Client: A tryptophan on a loop sits amid the site this nanobody is modelled against, on a Gnk2-homologous domain-containing protein from Amygdaloideae.

The target is: MFYMWNVQEVDDPMPFNAKVKELLSGLSTKASSNPKFYATGELELSSSETLYALTQCTWDLSSSNCKKCLDNAISELPNCCDAKRGGRVVGGSCNFRYELYPIVDP

The starting nanobody is: EVQLVESGGGLVQAGGSLGLSCSASGLTSSILAMGWYRQAPGKQREFVARINRDGDTMYADTVKGRFTISRDNAKNTVYLQMNSLKPEDTAVYYCSSGTYSQKEYWGQGTLVTVSS

How do they meet?

Consultant: Binder Leu32 in CDR1 lies against that tryptophan, target Trp59, and its neighbour Asp60. In CDR2, Arg50 and Asn52 hydrogen-bond to the target backbone, while Met58 covers target Pro35 and Phe37. In CDR3, Glu104 forms a salt bridge with target Lys36. All structures and outcomes here are computed, not measured. Numbering is sequential along each chain, and each variant builds on the baseline, the best design so far.

Client: What happens with Asn52Thr and Gln102Asn?

Consultant: The pair is predicted to be strongly deleterious. No reliable pose emerges. Binder Asn52 bonds to the backbone of target Asp60 and Leu61, which threonine may be too short to reach, though the edits cannot be separated.

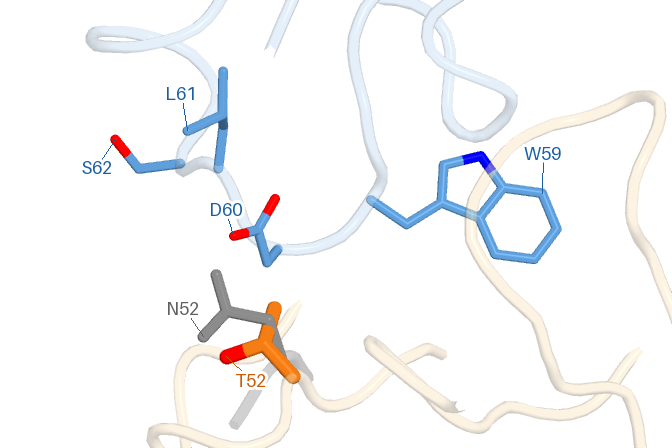
Asn52Thr beside target Asp60 and Leu61, with the old side chain gray, the new one orange and target residues blue. Each close-up shows one of several predicted models, with close polar atoms joined by dashes; the discussion ignores those that don't recur across predictions.

Client: And Ser97Asn with Gly98Asp, in CDR3?

Consultant: This is expected to be a much weaker binder. Its placement is uncertain. Both original residues graze target Trp59, so larger polar groups may crowd the ring.

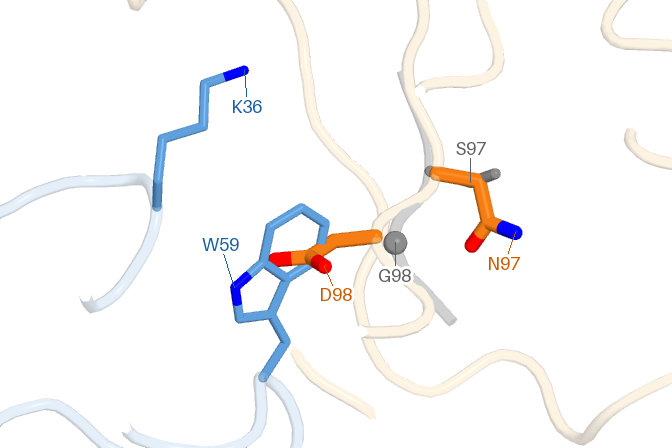
Ser97Asn and Gly98Asp, overlaid on the baseline pose, near target Lys36 and Trp59.

Client: What about Leu32Met with Glu104Gln?

Consultant: Together they are predicted to be neutral, so the baseline stays. Methionine keeps leucine's contacts, while uncharged glutamine loses the salt bridge to target Lys36. New CDR3 hydrogen bonds to target Gln56 and Trp59 may compensate.

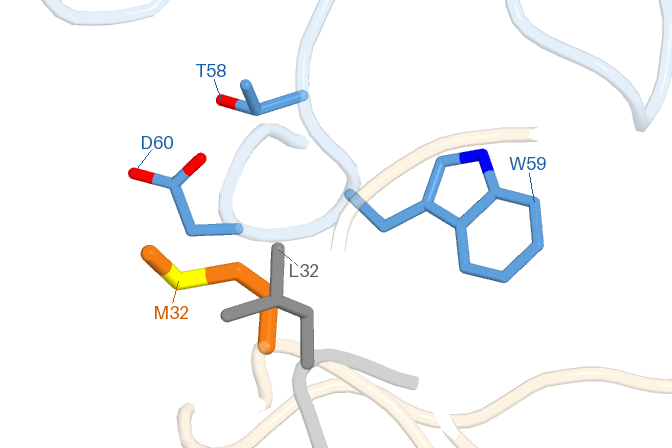
Leu32Met beside target Trp59 and Asp60.

Client: Suppose Leu32Met comes with Ser97Gln instead?

Consultant: That is expected to be a weaker binder. Neither new residue holds a target contact, and the salt bridge disappears. Since methionine packs normally in the previous variant, glutamine may be shifting the fit.

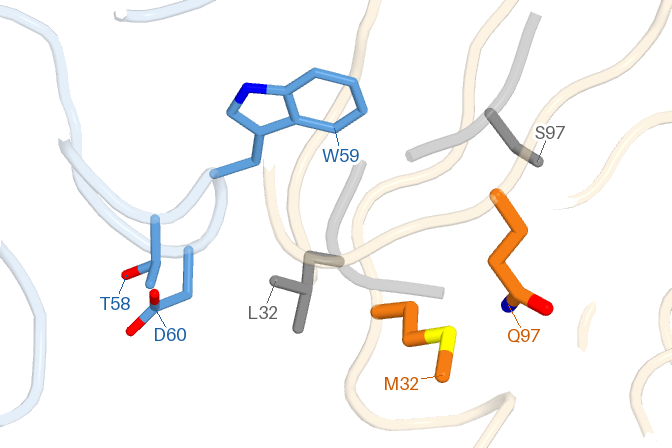
Leu32Met and Ser97Gln near target Trp59 and Asp60.

Client: How do Leu32Thr and Arg50Gly fare?

Consultant: They are predicted to be highly deleterious. The complex has no dependable pose. Glycine cannot replace arginine's bond to the target Pro35 backbone or its packing against Phe37, and threonine offers Trp59 less nonpolar surface. Either could matter.

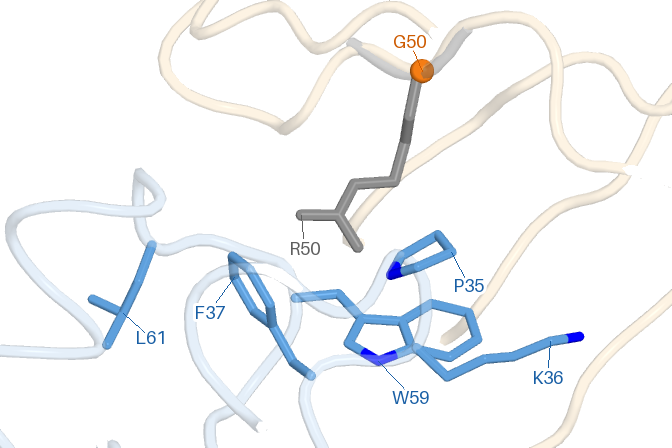
Arg50Gly, overlaid on the baseline pose, near target Pro35 and Phe37.

Client: And Met58Ala with Ser97Gly?

Consultant: A much weaker binder is expected. No convincing arrangement appears. Alanine probably leaves target Pro35 and Phe37 uncovered, while glycine may loosen CDR3.

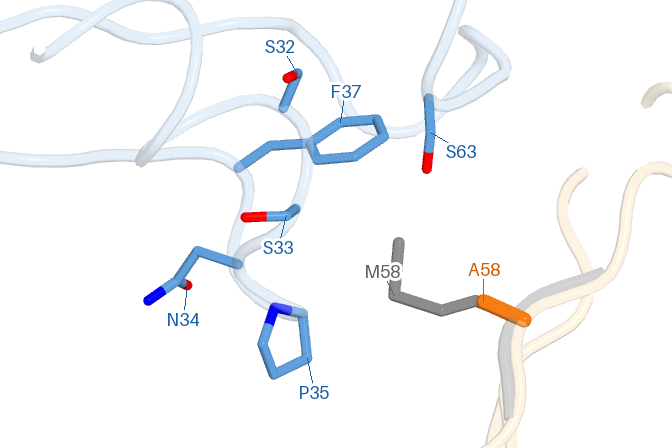
Met58Ala, overlaid on the baseline pose, near target Pro35 and Phe37.

Client: What do Ser101Thr and Gln102Arg do?

Consultant: They are predicted to be beneficial, and both enter the baseline. Neither original CDR3 residue has a steady target contact, nor does the threonine. Arginine, however, lies against target Trp59 and donates hydrogen bonds to the backbone of Lys36 and Cys57, making it the likelier contributor.

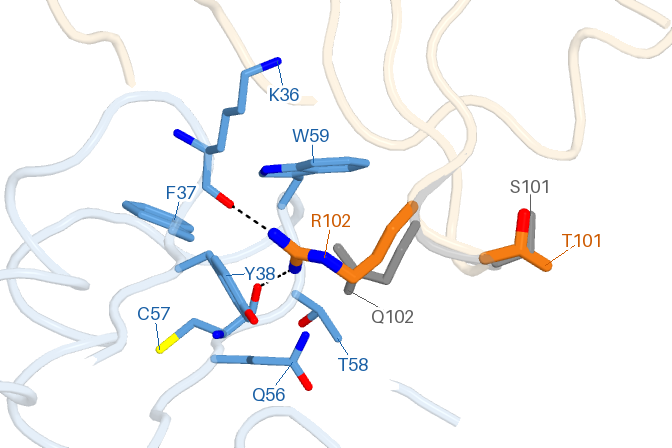
Ser101Thr and Gln102Arg near target Lys36, Cys57 and Trp59.

Client: What about Leu32Ile with Arg102Ile?

Consultant: This variant is expected to be a far weaker binder. Binder Ile102 loses all of arginine's contacts, and Ile32 keeps target Trp59 but lets go of Asp60. A short hydrocarbon has neither arginine's reach nor its hydrogen-bond donors.

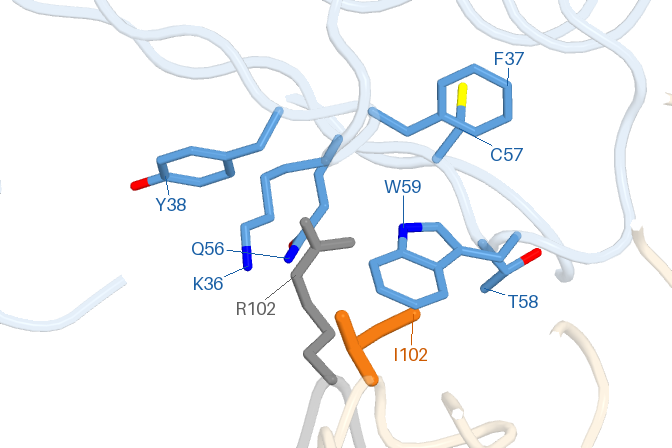
Arg102Ile near target Lys36, Cys57 and Trp59.

Client: And Ala33Ile alone?

Consultant: It is predicted to be beneficial and is carried forward. In CDR1, alanine only brushes target Trp59, whereas isoleucine packs against it, plausibly filling space beside the ring. Binder Arg50 and Met58 also gain packing with target Pro35 and Ser33, respectively.

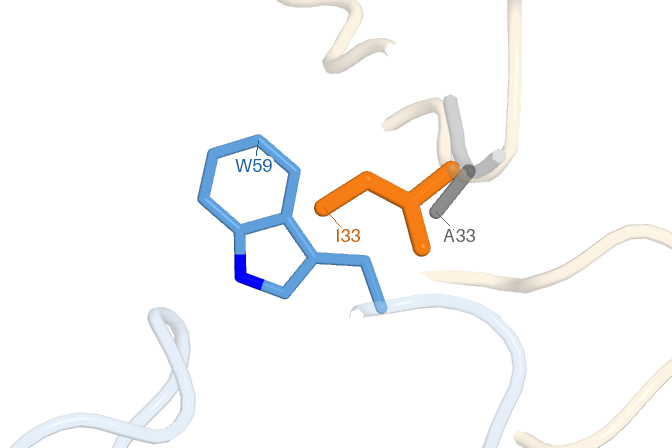
Ala33Ile beside target Trp59.

Client: How about Leu32Val with Tyr100Met?

Consultant: A stronger binder is expected, so both join the baseline. Valine retains target Trp59 and Asp60. In CDR3, flexible methionine settles against target Thr58 and Asp60, where tyrosine has no lasting contact. Binder Arg50 also gains a bond to the Trp59 backbone, and framework Tyr37 meets target Lys36. Neither edit can take sole credit.

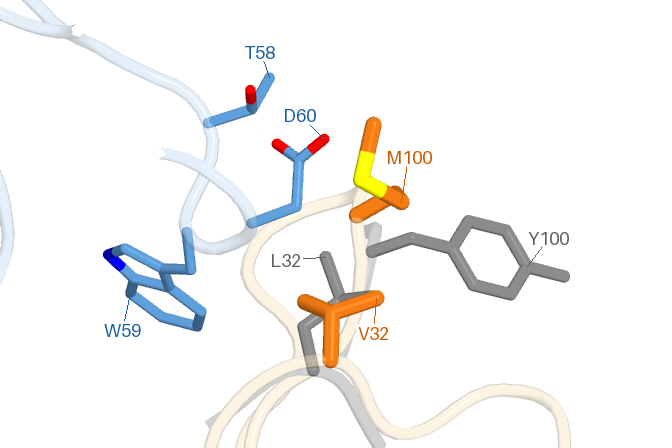
Leu32Val and Tyr100Met beside target Thr58, Trp59 and Asp60.

Client: What follows from Asp56Tyr and Arg102Leu?

Consultant: They are predicted to be strongly deleterious. In CDR2, tyrosine touches target Ser62 just as aspartate does. Leucine reaches target Gln56 and Trp59 but cannot make arginine's bonds to the backbone, a likely cost.

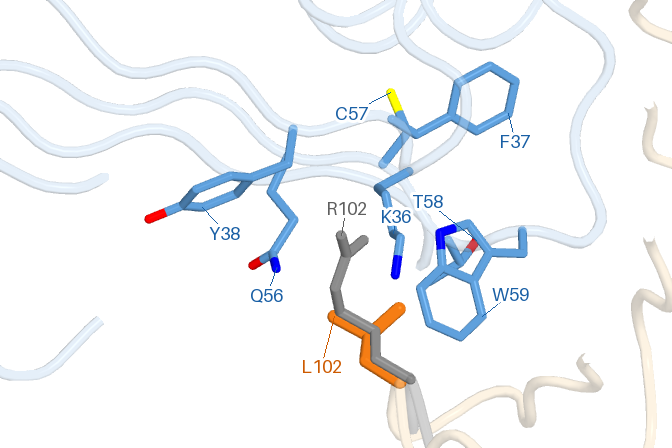
Arg102Leu near target Gln56 and Trp59.

Client: And Arg102Asn by itself?

Consultant: That is expected to be a weaker binder. Asparagine still touches target Trp59 but loses the bonds to Lys36 and Cys57. This isolates arginine's value and suggests that polarity without length is insufficient.

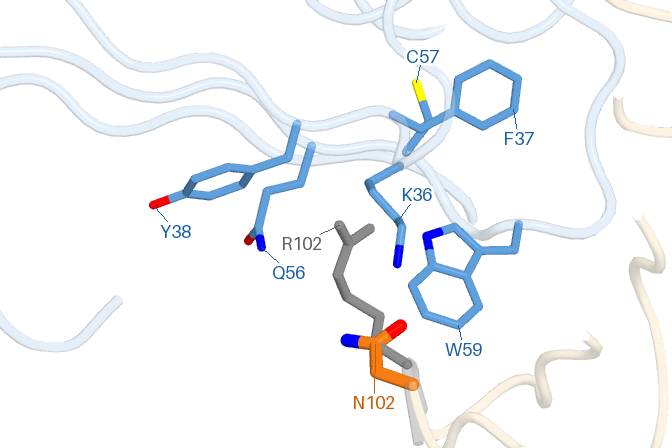
Arg102Asn near target Lys36, Cys57 and Trp59.

Client: What about Val32Leu with Arg102Phe?

Consultant: The combination is predicted to be highly deleterious. Leucine keeps valine's contacts, and phenylalanine spreads along target Gln56 through Trp59. That broader packing apparently cannot repay the lost hydrogen bonds, including binder Arg50's to Trp59.

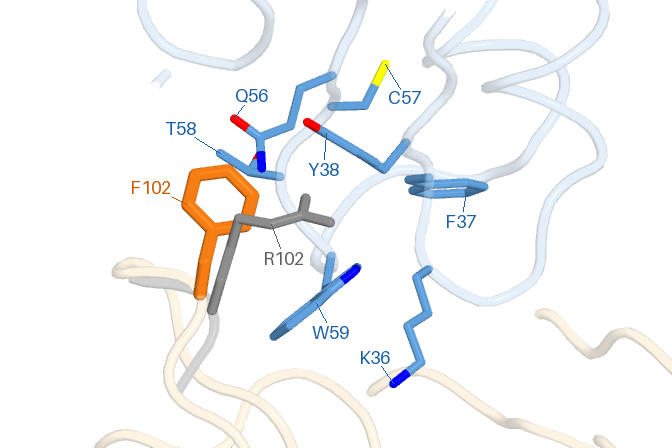
Arg102Phe beside target Gln56, Cys57, Thr58 and Trp59.

Client: And Asn52His with Met100Tyr?

Consultant: A far weaker binder is expected. Without a trustworthy pose, the reasons are tentative. Histidine may fit poorly where asparagine bonds to the target backbone, and tyrosine may forfeit methionine's packing against Thr58 and Asp60.

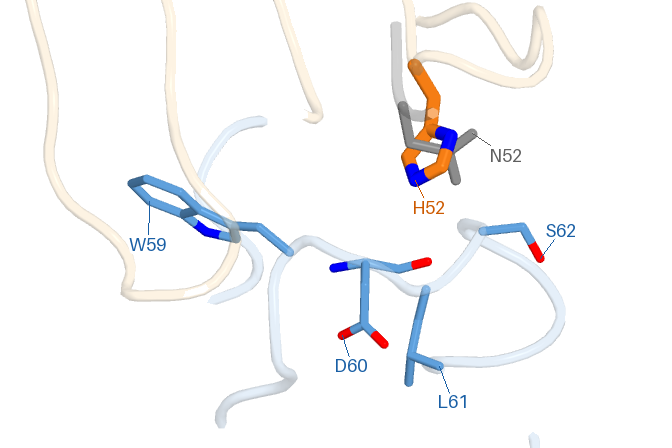
Asn52His near target Asp60 and Leu61.

Client: How do Thr99Ile and Arg102Trp fare?

Consultant: They are predicted to be strongly deleterious. Binder position 99 only skims target Trp59 either way. The new tryptophan packs broadly and bonds to the target Cys57 backbone, but not to that of Lys36. Its single donor may be a poor substitute for arginine's several.

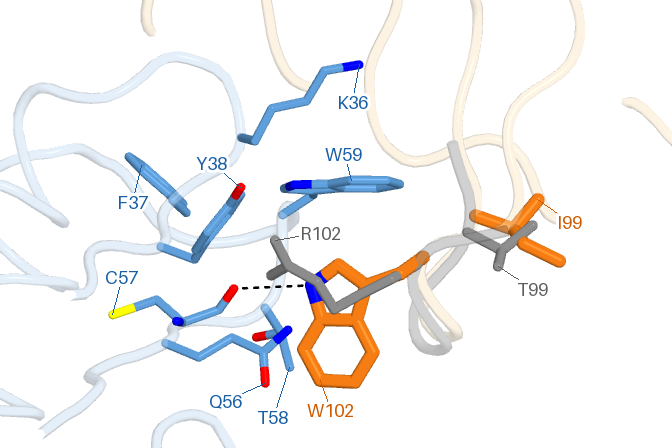
Thr99Ile and Arg102Trp near target Lys36, Cys57 and Trp59.

Client: What about Val32Asn with Thr99Asn?

Consultant: This is expected to be a much weaker binder. Binder Asn32 loses target Asp60, Asn99 remains peripheral, and Arg50 loses its bond to Trp59. Placing a polar amide against the ring instead of valine may be costly.

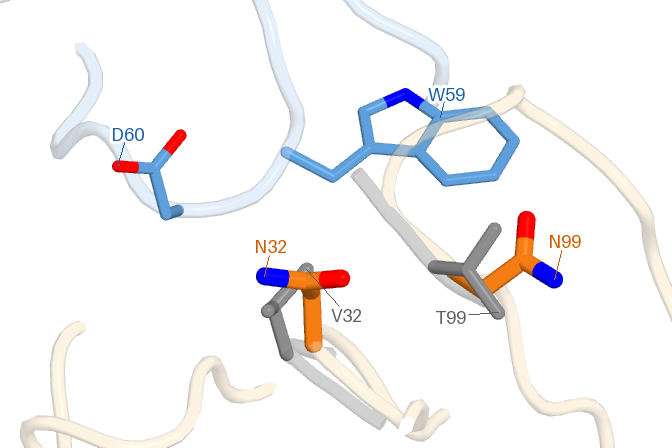
Val32Asn and Thr99Asn near target Trp59 and Asp60.

Client: And Ile33Leu with Gly98Ala?

Consultant: These edits are predicted to be highly deleterious. Both residues pack against target Trp59, so their own contacts do not explain it. Altered shape may displace neighbours, since binder Tyr37 loses target Lys36 and Arg50 loses its Trp59 bond.

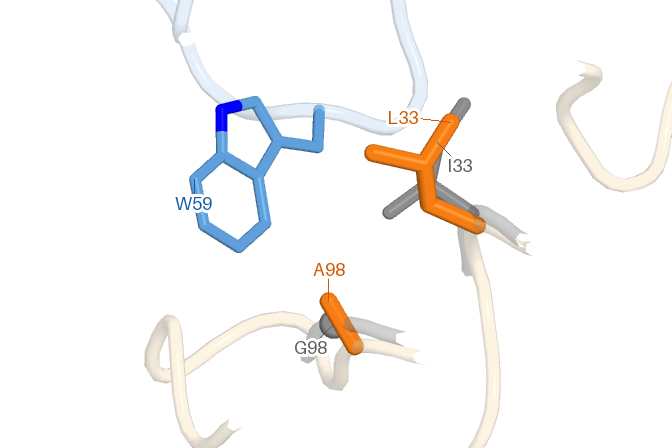
Ile33Leu and Gly98Ala beside target Trp59.

Client: What does Met58Phe do?

Consultant: It is predicted to be deleterious. Phenylalanine covers target Ser33, Asn34 and Pro35, as methionine now does, but binder Arg50 and Asn52 lose their bonds to Trp59 and Leu61. The rigid ring may nudge CDR2 out of position.

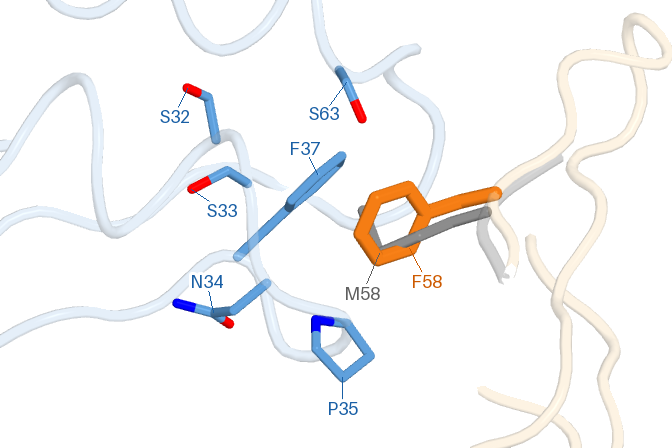
Met58Phe beside target Ser33, Asn34 and Pro35.

Client: Which design comes out best overall?

Consultant: The baseline carrying Leu32Val, Ala33Ile, Tyr100Met, Ser101Thr and Gln102Arg. It is expected to be a much stronger binder than the start, and its interface is modelled with confidence.

Its sequence is: EVQLVESGGGLVQAGGSLGLSCSASGLTSSIVIMGWYRQAPGKQREFVARINRDGDTMYADTVKGRFTISRDNAKNTVYLQMNSLKPEDTAVYYCSSGTMTRKEYWGQGTLVTVSS

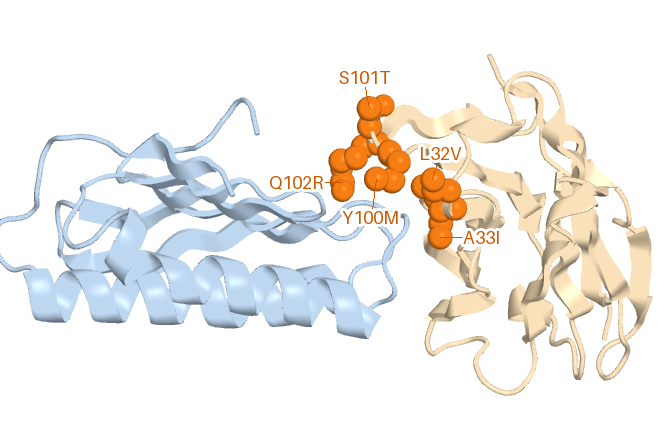
The final complex, with the target pale blue, the binder pale orange and side chains that differ from the start as orange spheres.

Client: So what does this target want from a binder?

Consultant: The predictions favor nonpolar packing around target Trp59, combined with hydrogen bonds to the nearby backbone. On the binder, that means compact Val32, branched Ile33 and flexible Met100 around the tryptophan's loop, with Met58 beside target Pro35. Arg50, Asn52 and Arg102 supply the bonds, with position 102 apparently needing both length and several donors. Glu104 pairs with target Lys36, though one variant loses that bridge at no net predicted cost.

They disfavor replacing those donors, even with rings that touch more target residues, and putting phenylalanine at 58. More tentatively, because the evidence comes from paired edits, they also disfavor polar residues at 32 and changes to Ser97 or Gly98.